The target is a methyltransferase family protein from Solirubrobacterales.

Target sequence: MRTELRTARAAAYERARPEILDHVPLTARRVLDLGCATGTTGAALKARQEAEVTGIEIEPDYAREAEPRLDRVLCADAATVPDDLHGPFDALIAADILEHLTDPWTTLRAYADLLAPGATVVISLPNVAHWSAYAFLARGRWPRKPEGIFDATHLRWFTRRDALDLLTQAGLAPHTVVRRRWLLTRGSRLDRLAPPLTLFTFQHVIAARKPA

Starting binder sequence: QYRSEFGDQPPSRKELREFARVAKELKRDHPDNPFARALLRQARAELMILVKYGFLTEEEVREILD

Co-folded model of the target and the binder:
């Protein structure tokens, strides 16, 4: 009723991310969530399994909302690992955050150093090679929008290959590029064999492992 | 911000209709533009993958692109 505008924005940040959580192992116990927003993904993870979730969020209002939902919330810029953050972590979530950083390569490597051997990393990045980018370029435009692939706050842009390279340059080994089979059952080995839909992929979710 | 609307699922019919409209405009207004030509070529290949897996027919791909 009274706060329809806040309610609409809160609903966007209140949505659980099953496409992210599907790739976090049920055995993960210490989880780091970069850009945790209001903490709904971490809360859903804690409801699913026994886990300690630490969130990092730059927006103070979101961090405050996340505090009762997570085990620890650091109100900080994720670009630099906070001095009082110590590993090891079993999993790292970086959903919709790395494209907002000036140096996601250095940042991801620094957080990867806090991971235990064999830990899981799940990232989510907008796909700059979506068909809409070609269409805008054909018209001589690169739009600046309040959200989506052309969000005006994005500082870095990634194709599928660039997202994979981001992970490998951090010393991580990608193993799932499509977090859900677009045709078949979730989690099958065939999902890795399915051909990519580059133009019709709005966002890539990628799971990787820190080698042993 | 859009998190998983078009994740590992096939494109929605709404997105395919929007793409079809834009593809027709690009063919009409920018026929020799390299981005428009690359888009239409690669879109045919990707839409034919959807035909292979039973999400579209070849007729539907022709309606979108031709």
């Amino acid at each position: 009723m009274r706060t329809e505008l806040r309610t609409a924005r809160a609903a966007a940040y209140e949505r659980a991310r099953p496409e992210i959580l599907d790739h976090v192992p049920l055995t993960a116990r210490r989880v780091l969530d970069l850009g945790c927003a209001t903490g709904t993904t971490g809360a859903a993870l804690k409801a699913r399994q026994e886990a300690e979730v630490t969130g990092i969020e730059i927006e103070p209002d979101y961090a405050r909302e996340a505090e009762p939902r997570l085990d620890r919330v650091l109100c900080a810029d994720a670009a630099t690992v906070p001095d009082d953050l110590h590993g090891p972590f079993d999993a790292l979530i970086a959903a919709d955050i790395l494209e907002h950083l000036t140096d996601p390569w250095t940042t991801l490597r620094a957080y990867a150093d806090l991971l235990a051997p064999g830990a899981t990393v799940v990232i989510s990045l907008p796909n700059v090679a979506h068909w809409s980018a070609y269409a805008f370029l054909a018209r001589g435009r690169w739009p600046r929008k309040p959200e989506g692939i052309f969000d005006a706050t994005h500082l870095r842009w990634f194709t599928r290959r660039d997202a994979l390279d981001l992970l490998t340059q951090a010393g991580l080994a990608p193993h799932t590029v499509v977090r859900r089979r677009w045709l078949l059952t979730r989690g099958s080995r065939l999902d890795r064999l399915a051909p990519p839909l580059t133009l019709f992929t709005f966002q890539h979710v990628i799971a990787a492992r820190k080698p042993a | 911000q859009y998190r998983s609307e078009f994740g590992d699922q096939p494109p929605s019919r709404k997105e395919l209709r929007e793409f079809a409209r834009v593809a027709k405009e690009l063919k009409r207004d920018h026929p020799d533009n390299p981005f428009a030509r690359a888009l239409l070529r690669q879109a045919r290949a990707e839409l034919m993958i959807l035909v292979k897996y039973g999400f579209l027919t070849e007729e539907e791909v022709r309606e979108i692109l031709d």

All structures and binding outcomes here are computed predictions, not measurements.

Problem: What does Q9Y/P10D, in a loop near the binder's N-terminus, do to the starting design?

Solution: The modelled interaction gets stronger, and this mutant becomes the template. Position 10 gives up packing on target W182, and both new residues only graze the target. The binder shifts, its E15 gaining target W182 and its F55 gaining target L190, while other packing is lost. The repositioning may matter more than either side chain.

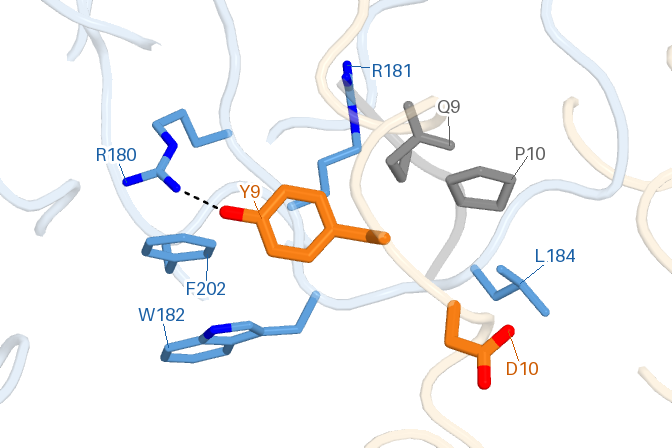
Q9Y/P10D near target R181, W182 and L184, with the old binder overlaid on the new pose; old side chains are gray, new ones orange and target residues blue. In every panel, a dashed line is a polar contact in that particular model; a bond that most other predictions lack is treated as absent in the text.

Problem: How does the template respond to L16R/L47P, one mutation in each helix?

Solution: It is predicted to bind far worse. Binder L16 packed against target L183, and L47 against target F200; the mutant has no reliable placement. Arginine brings charge to a greasy contact and proline tends to break helices, so either could be responsible.

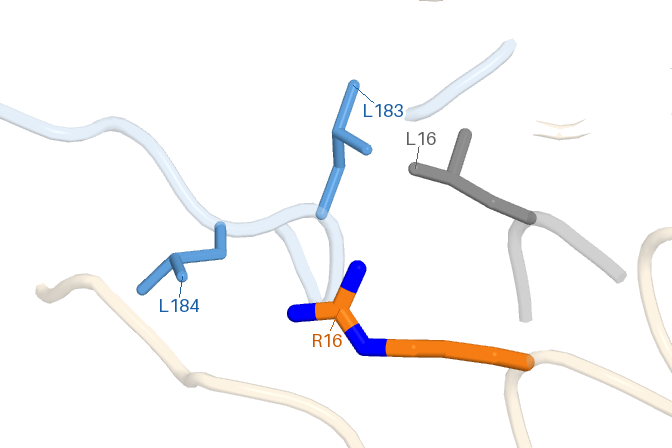
L16R beside target L183 and L184, overlaid on the template's pose.

Problem: What if both helices receive smaller side chains, through V22A/L47V?

Solution: The modelled interaction gets much weaker. A22 still meets target W131 and V47 still meets target F200, but the binder moves and its A38 leaves target Y134. Shorter side chains probably fill these contacts less snugly.

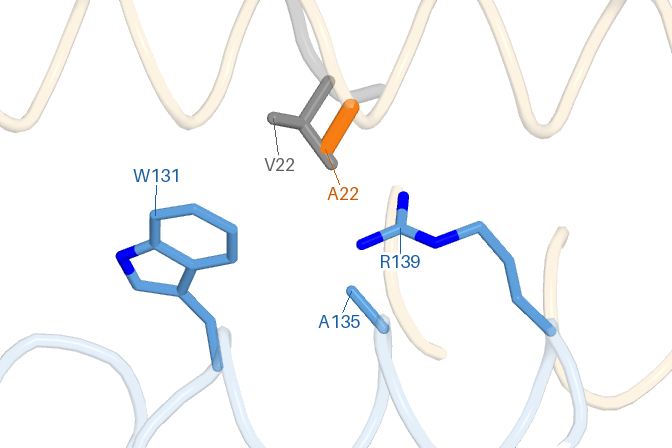
V22A with target W131, A135 and R139.

Problem: What follows from F19M in helix 1 together with E46R in helix 2?

Solution: Predicted binding is far worse, with no dependable pose. Binder F19 lay against target W131 and F200, while E46 hydrogen-bonded to the backbone of target T198 and L199. Methionine lacks the ring, and arginine cannot accept hydrogen bonds as a carboxylate does. Either loss could matter.

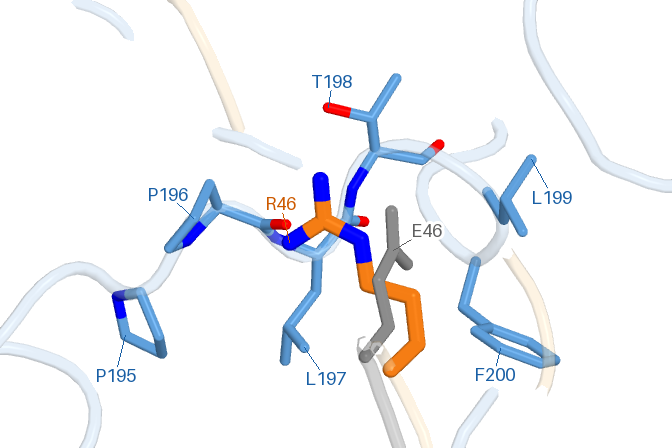
E46R beside target P195 through F200, overlaid on the template's pose.

Problem: How do the same positions fare with F19A/E46I?

Solution: This mutant is also predicted to bind far worse. A19 still touches target W131 and F200, and I46 packs on target L197 and F200, but position 46's hydrogen bonds disappear. The binder shifts, and its H30 loses a bond to target A138. Nonpolar contact alone seems a poor substitute for the original pair.

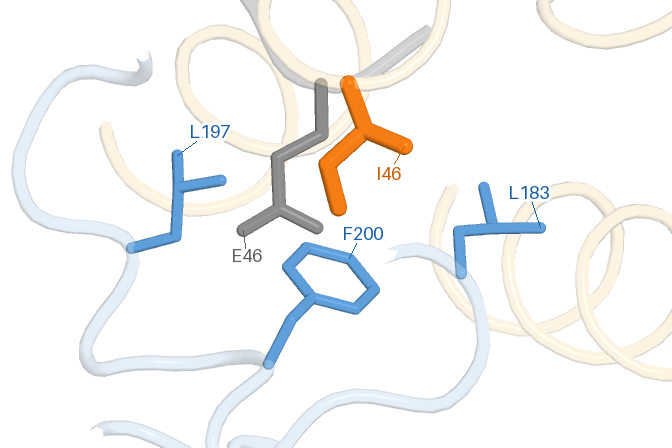
E46I with target L183, L197 and F200, the old binder overlaid on the new pose.

Problem: What happens when two alanines in helix 2 change, as A38D/A43L?

Solution: The modelled interaction weakens sharply, and the binder's position becomes uncertain. Its A38 rested on target Y134, and A43 only brushed target L199. Aspartate may bury a charge against the ring, or leucine may crowd a narrow gap.

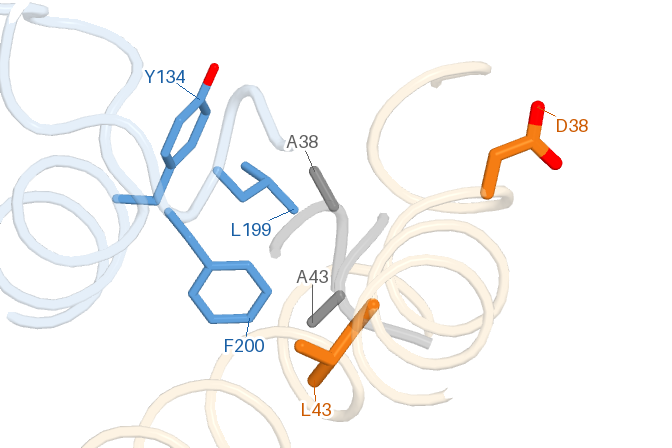
A38D/A43L with target Y134, L199 and F200.

Problem: How does S12G/L39I, in the N-terminal loop and helix 2, compare with the template?

Solution: It is predicted to bind worse. G12 loses most of serine's contact with target W182. I39 keeps target Y134 and L199 but misses W131, and the shifted binder loosens its hold around target L137 and A138. Isoleucine's earlier branching may fit poorly, though glycine's flexibility could also contribute.

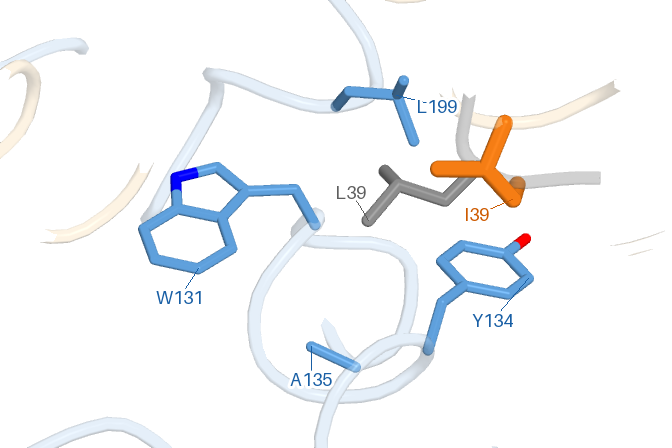
L39I with target W131, Y134, A135 and L199.

Problem: What comes of putting aromatic rings in both helices with L26Y/L50F?

Solution: The modelled interaction is much weaker, and no trustworthy arrangement emerges. Binder L26 packed on target A135, and L50 on target L197. One or both rings may be too bulky for spaces that suit leucine.

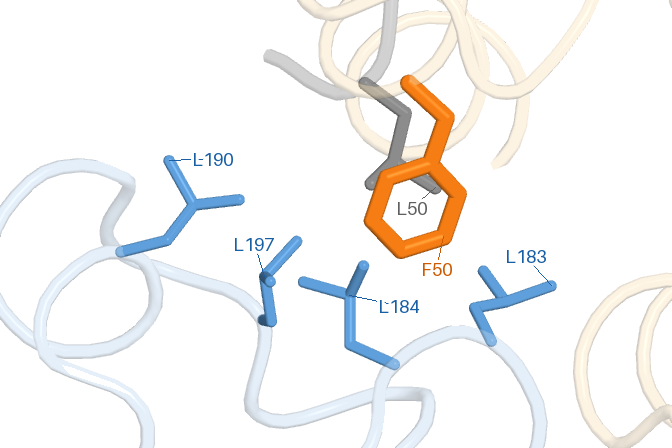
L50F with target L183, L184, L190 and L197.

Problem: What is the effect of F6Q/P11Y in the binder's N-terminal loop?

Solution: Predicted binding is about the same, so the template stays. Position 6 loses its packing on target L190, while Y11 settles against target W182, which proline only skimmed. The changes may cancel, or both may matter little.

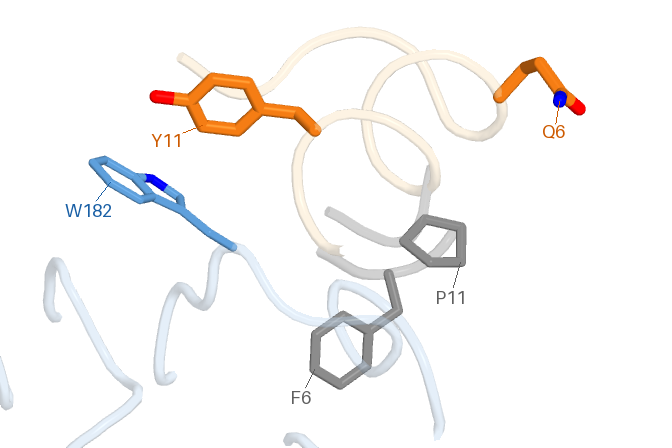
F6Q/P11Y near target W182, the old binder overlaid on the new pose.

Problem: What about Y2N near the N-terminus, paired with F35Y in helix 2?

Solution: The modelled interaction is essentially unchanged, and the template is kept. Neither residue at position 2 holds the target steadily. Despite a shift in pose, Y35 packs on target L137 and A138 as phenylalanine did, suggesting room for the added hydroxyl.

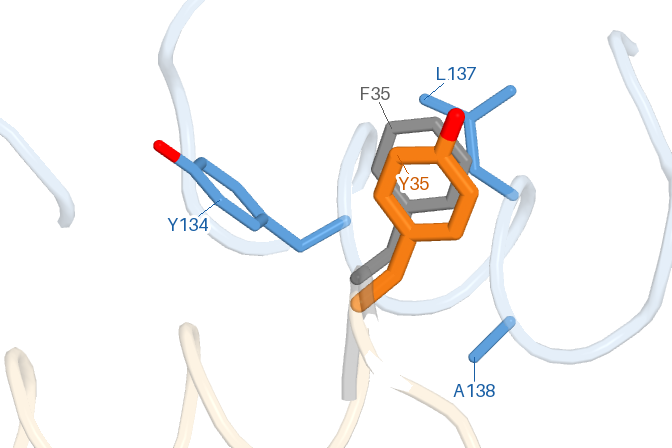
F35Y with target Y134, L137 and A138.

Problem: How does the binder fare with I49L/Y53L, toward the end of helix 2?

Solution: It is predicted to bind better, and this mutant becomes the template. L49 keeps target P195 and P196 but releases L197. Position 53 trades target L190 and L193 for P195, and its backbone hydrogen-bonds to target R189. Binder L50 gains target L190 as the pose adjusts. The leucines may seat the helix better on this nonpolar loop, though neither is tested alone.

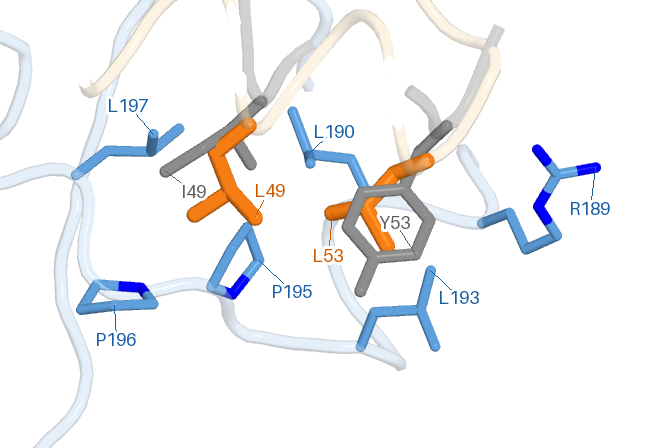
I49L/Y53L with target R189, L190, L193 and P195 through L197.

Problem: What does F6H/L26F, in the N-terminal loop and helix 1, do to this template?

Solution: The modelled interaction gets far weaker. Position 6 now has no lasting contact with either side chain. F26 meets target A138 instead of A135, while binder H30 loses its hydrogen bond to A138 and N33 its packing there. The ring plausibly pushes that binder loop away, consistent with the L26Y mutant.

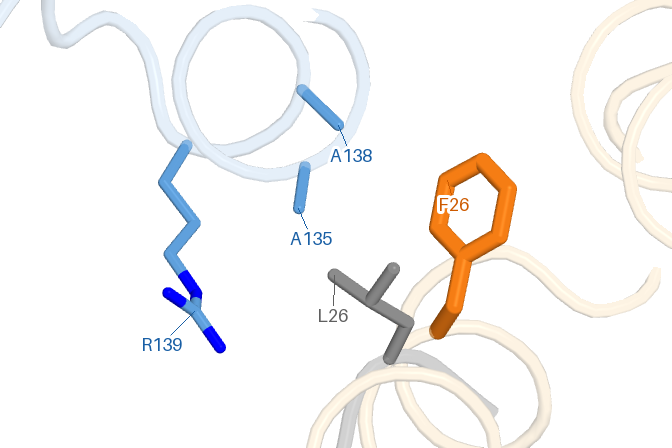
L26F with target A135, A138 and R139.

Problem: What results from E5S in the N-terminal loop plus F19N in helix 1?

Solution: The mutant is predicted to bind much worse and cannot be placed with confidence. Binder E5 had no stable partner, whereas F19 packed on target W131 and F200. Replacing that ring with a small polar amide is the likelier cause.

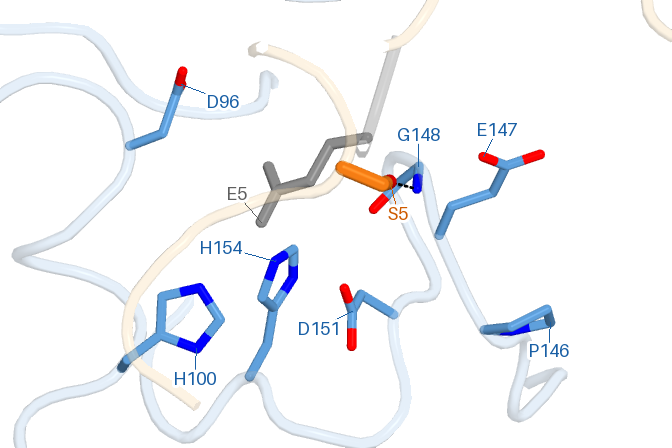
E5S with target D96, H100, E147 and D151.

Problem: What if F19M is combined with E46A?

Solution: Predicted binding drops steeply, leaving the pose unresolved. Alanine cannot make glutamate's hydrogen bonds to target T198 and L199, and methionine lacks the flat face that met target W131 and F200. Their separate costs remain unknown.

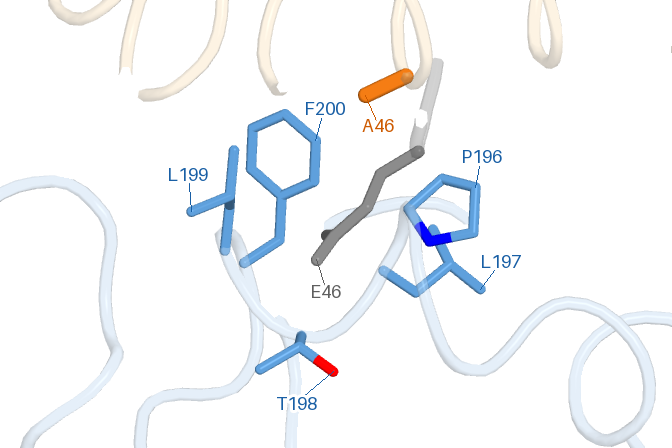
E46A with target P196 through F200.

Problem: How do larger side chains fare in the two helices, with V22L/E46W?

Solution: The modelled interaction becomes far weaker, without a credible pose. Binder V22 sat against target W131, where leucine may be too long. Tryptophan at 46 adds bulk and removes the carboxylate that bonded to the target's backbone, a loss shared by every substitution tried there.

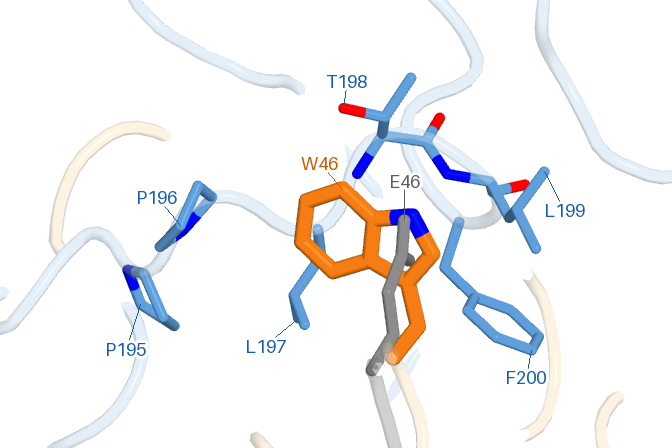
E46W beside target P195 through F200, overlaid on the template's pose.

Problem: What does R3Y/F6V do near the binder's N-terminus?

Solution: The mutant is predicted to bind worse. Binder R3 hardly reached target R15, whereas Y3 packs on target L164, P174 and H175. Position 6, previously unattached, forms backbone hydrogen bonds with target V177 and R179, and binder E5 gains salt bridges. However, the pose shifts, separating binder L16 from target L183 and binder L50 from target L190. The new attachments may come at the expense of helix packing.

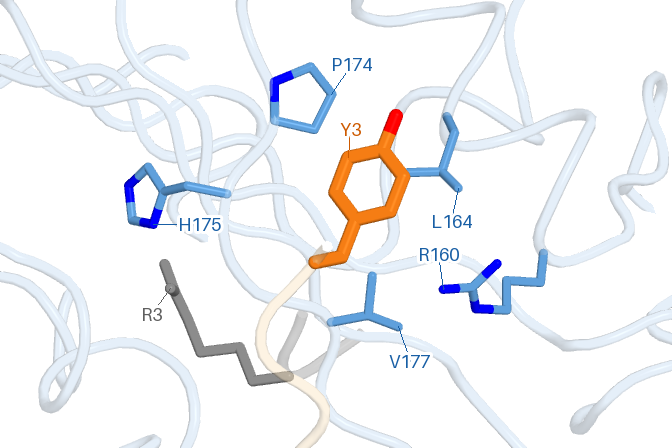
R3Y with target L164, P174 and H175, the old binder overlaid on the new pose.

The best design overall carries Q9Y/P10D/I49L/Y53L. It has a confidently modelled interface and is predicted to bind far better than the starting design.

Final binder sequence: QYRSEFGDYDPSRKELREFARVAKELKRDHPDNPFARALLRQARAELMLLVKLGFLTEEEVREILD

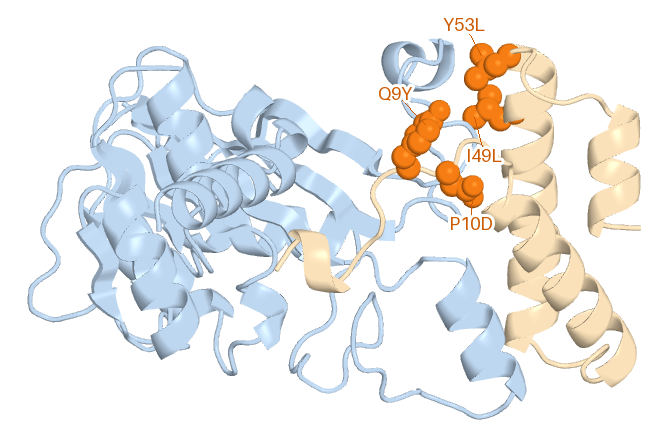
The whole final complex, with the target pale blue, the binder pale orange and side chains that differ from the start as orange spheres.

For this target, the predictions favor closely fitted nonpolar side chains around W131, Y134, L199 and F200: on the binder, aromatic F19, compact V22 and A38, and leucines at 39 and 47. Binder L16 covers target L183, L26 fits against target A135, and position 35 accepts phenylalanine or tyrosine. Leucines at 49, 50 and 53 suit the target's loop from R189 to L197.

The favored polar anchors are binder E46, bonded to the backbone of target T198 and L199, and binder H30 and N33, bonded to that of target A138. Binder E15 also bonds to target H130 and W131, and E25 pairs with target R139.

Since mutations came in pairs, individual preferences remain inferences. The predictions argue against replacing F19 or E46, putting rings at 26, introducing charge into nonpolar contacts or proline into a helix, and gaining N-terminal contacts that unseat the helices.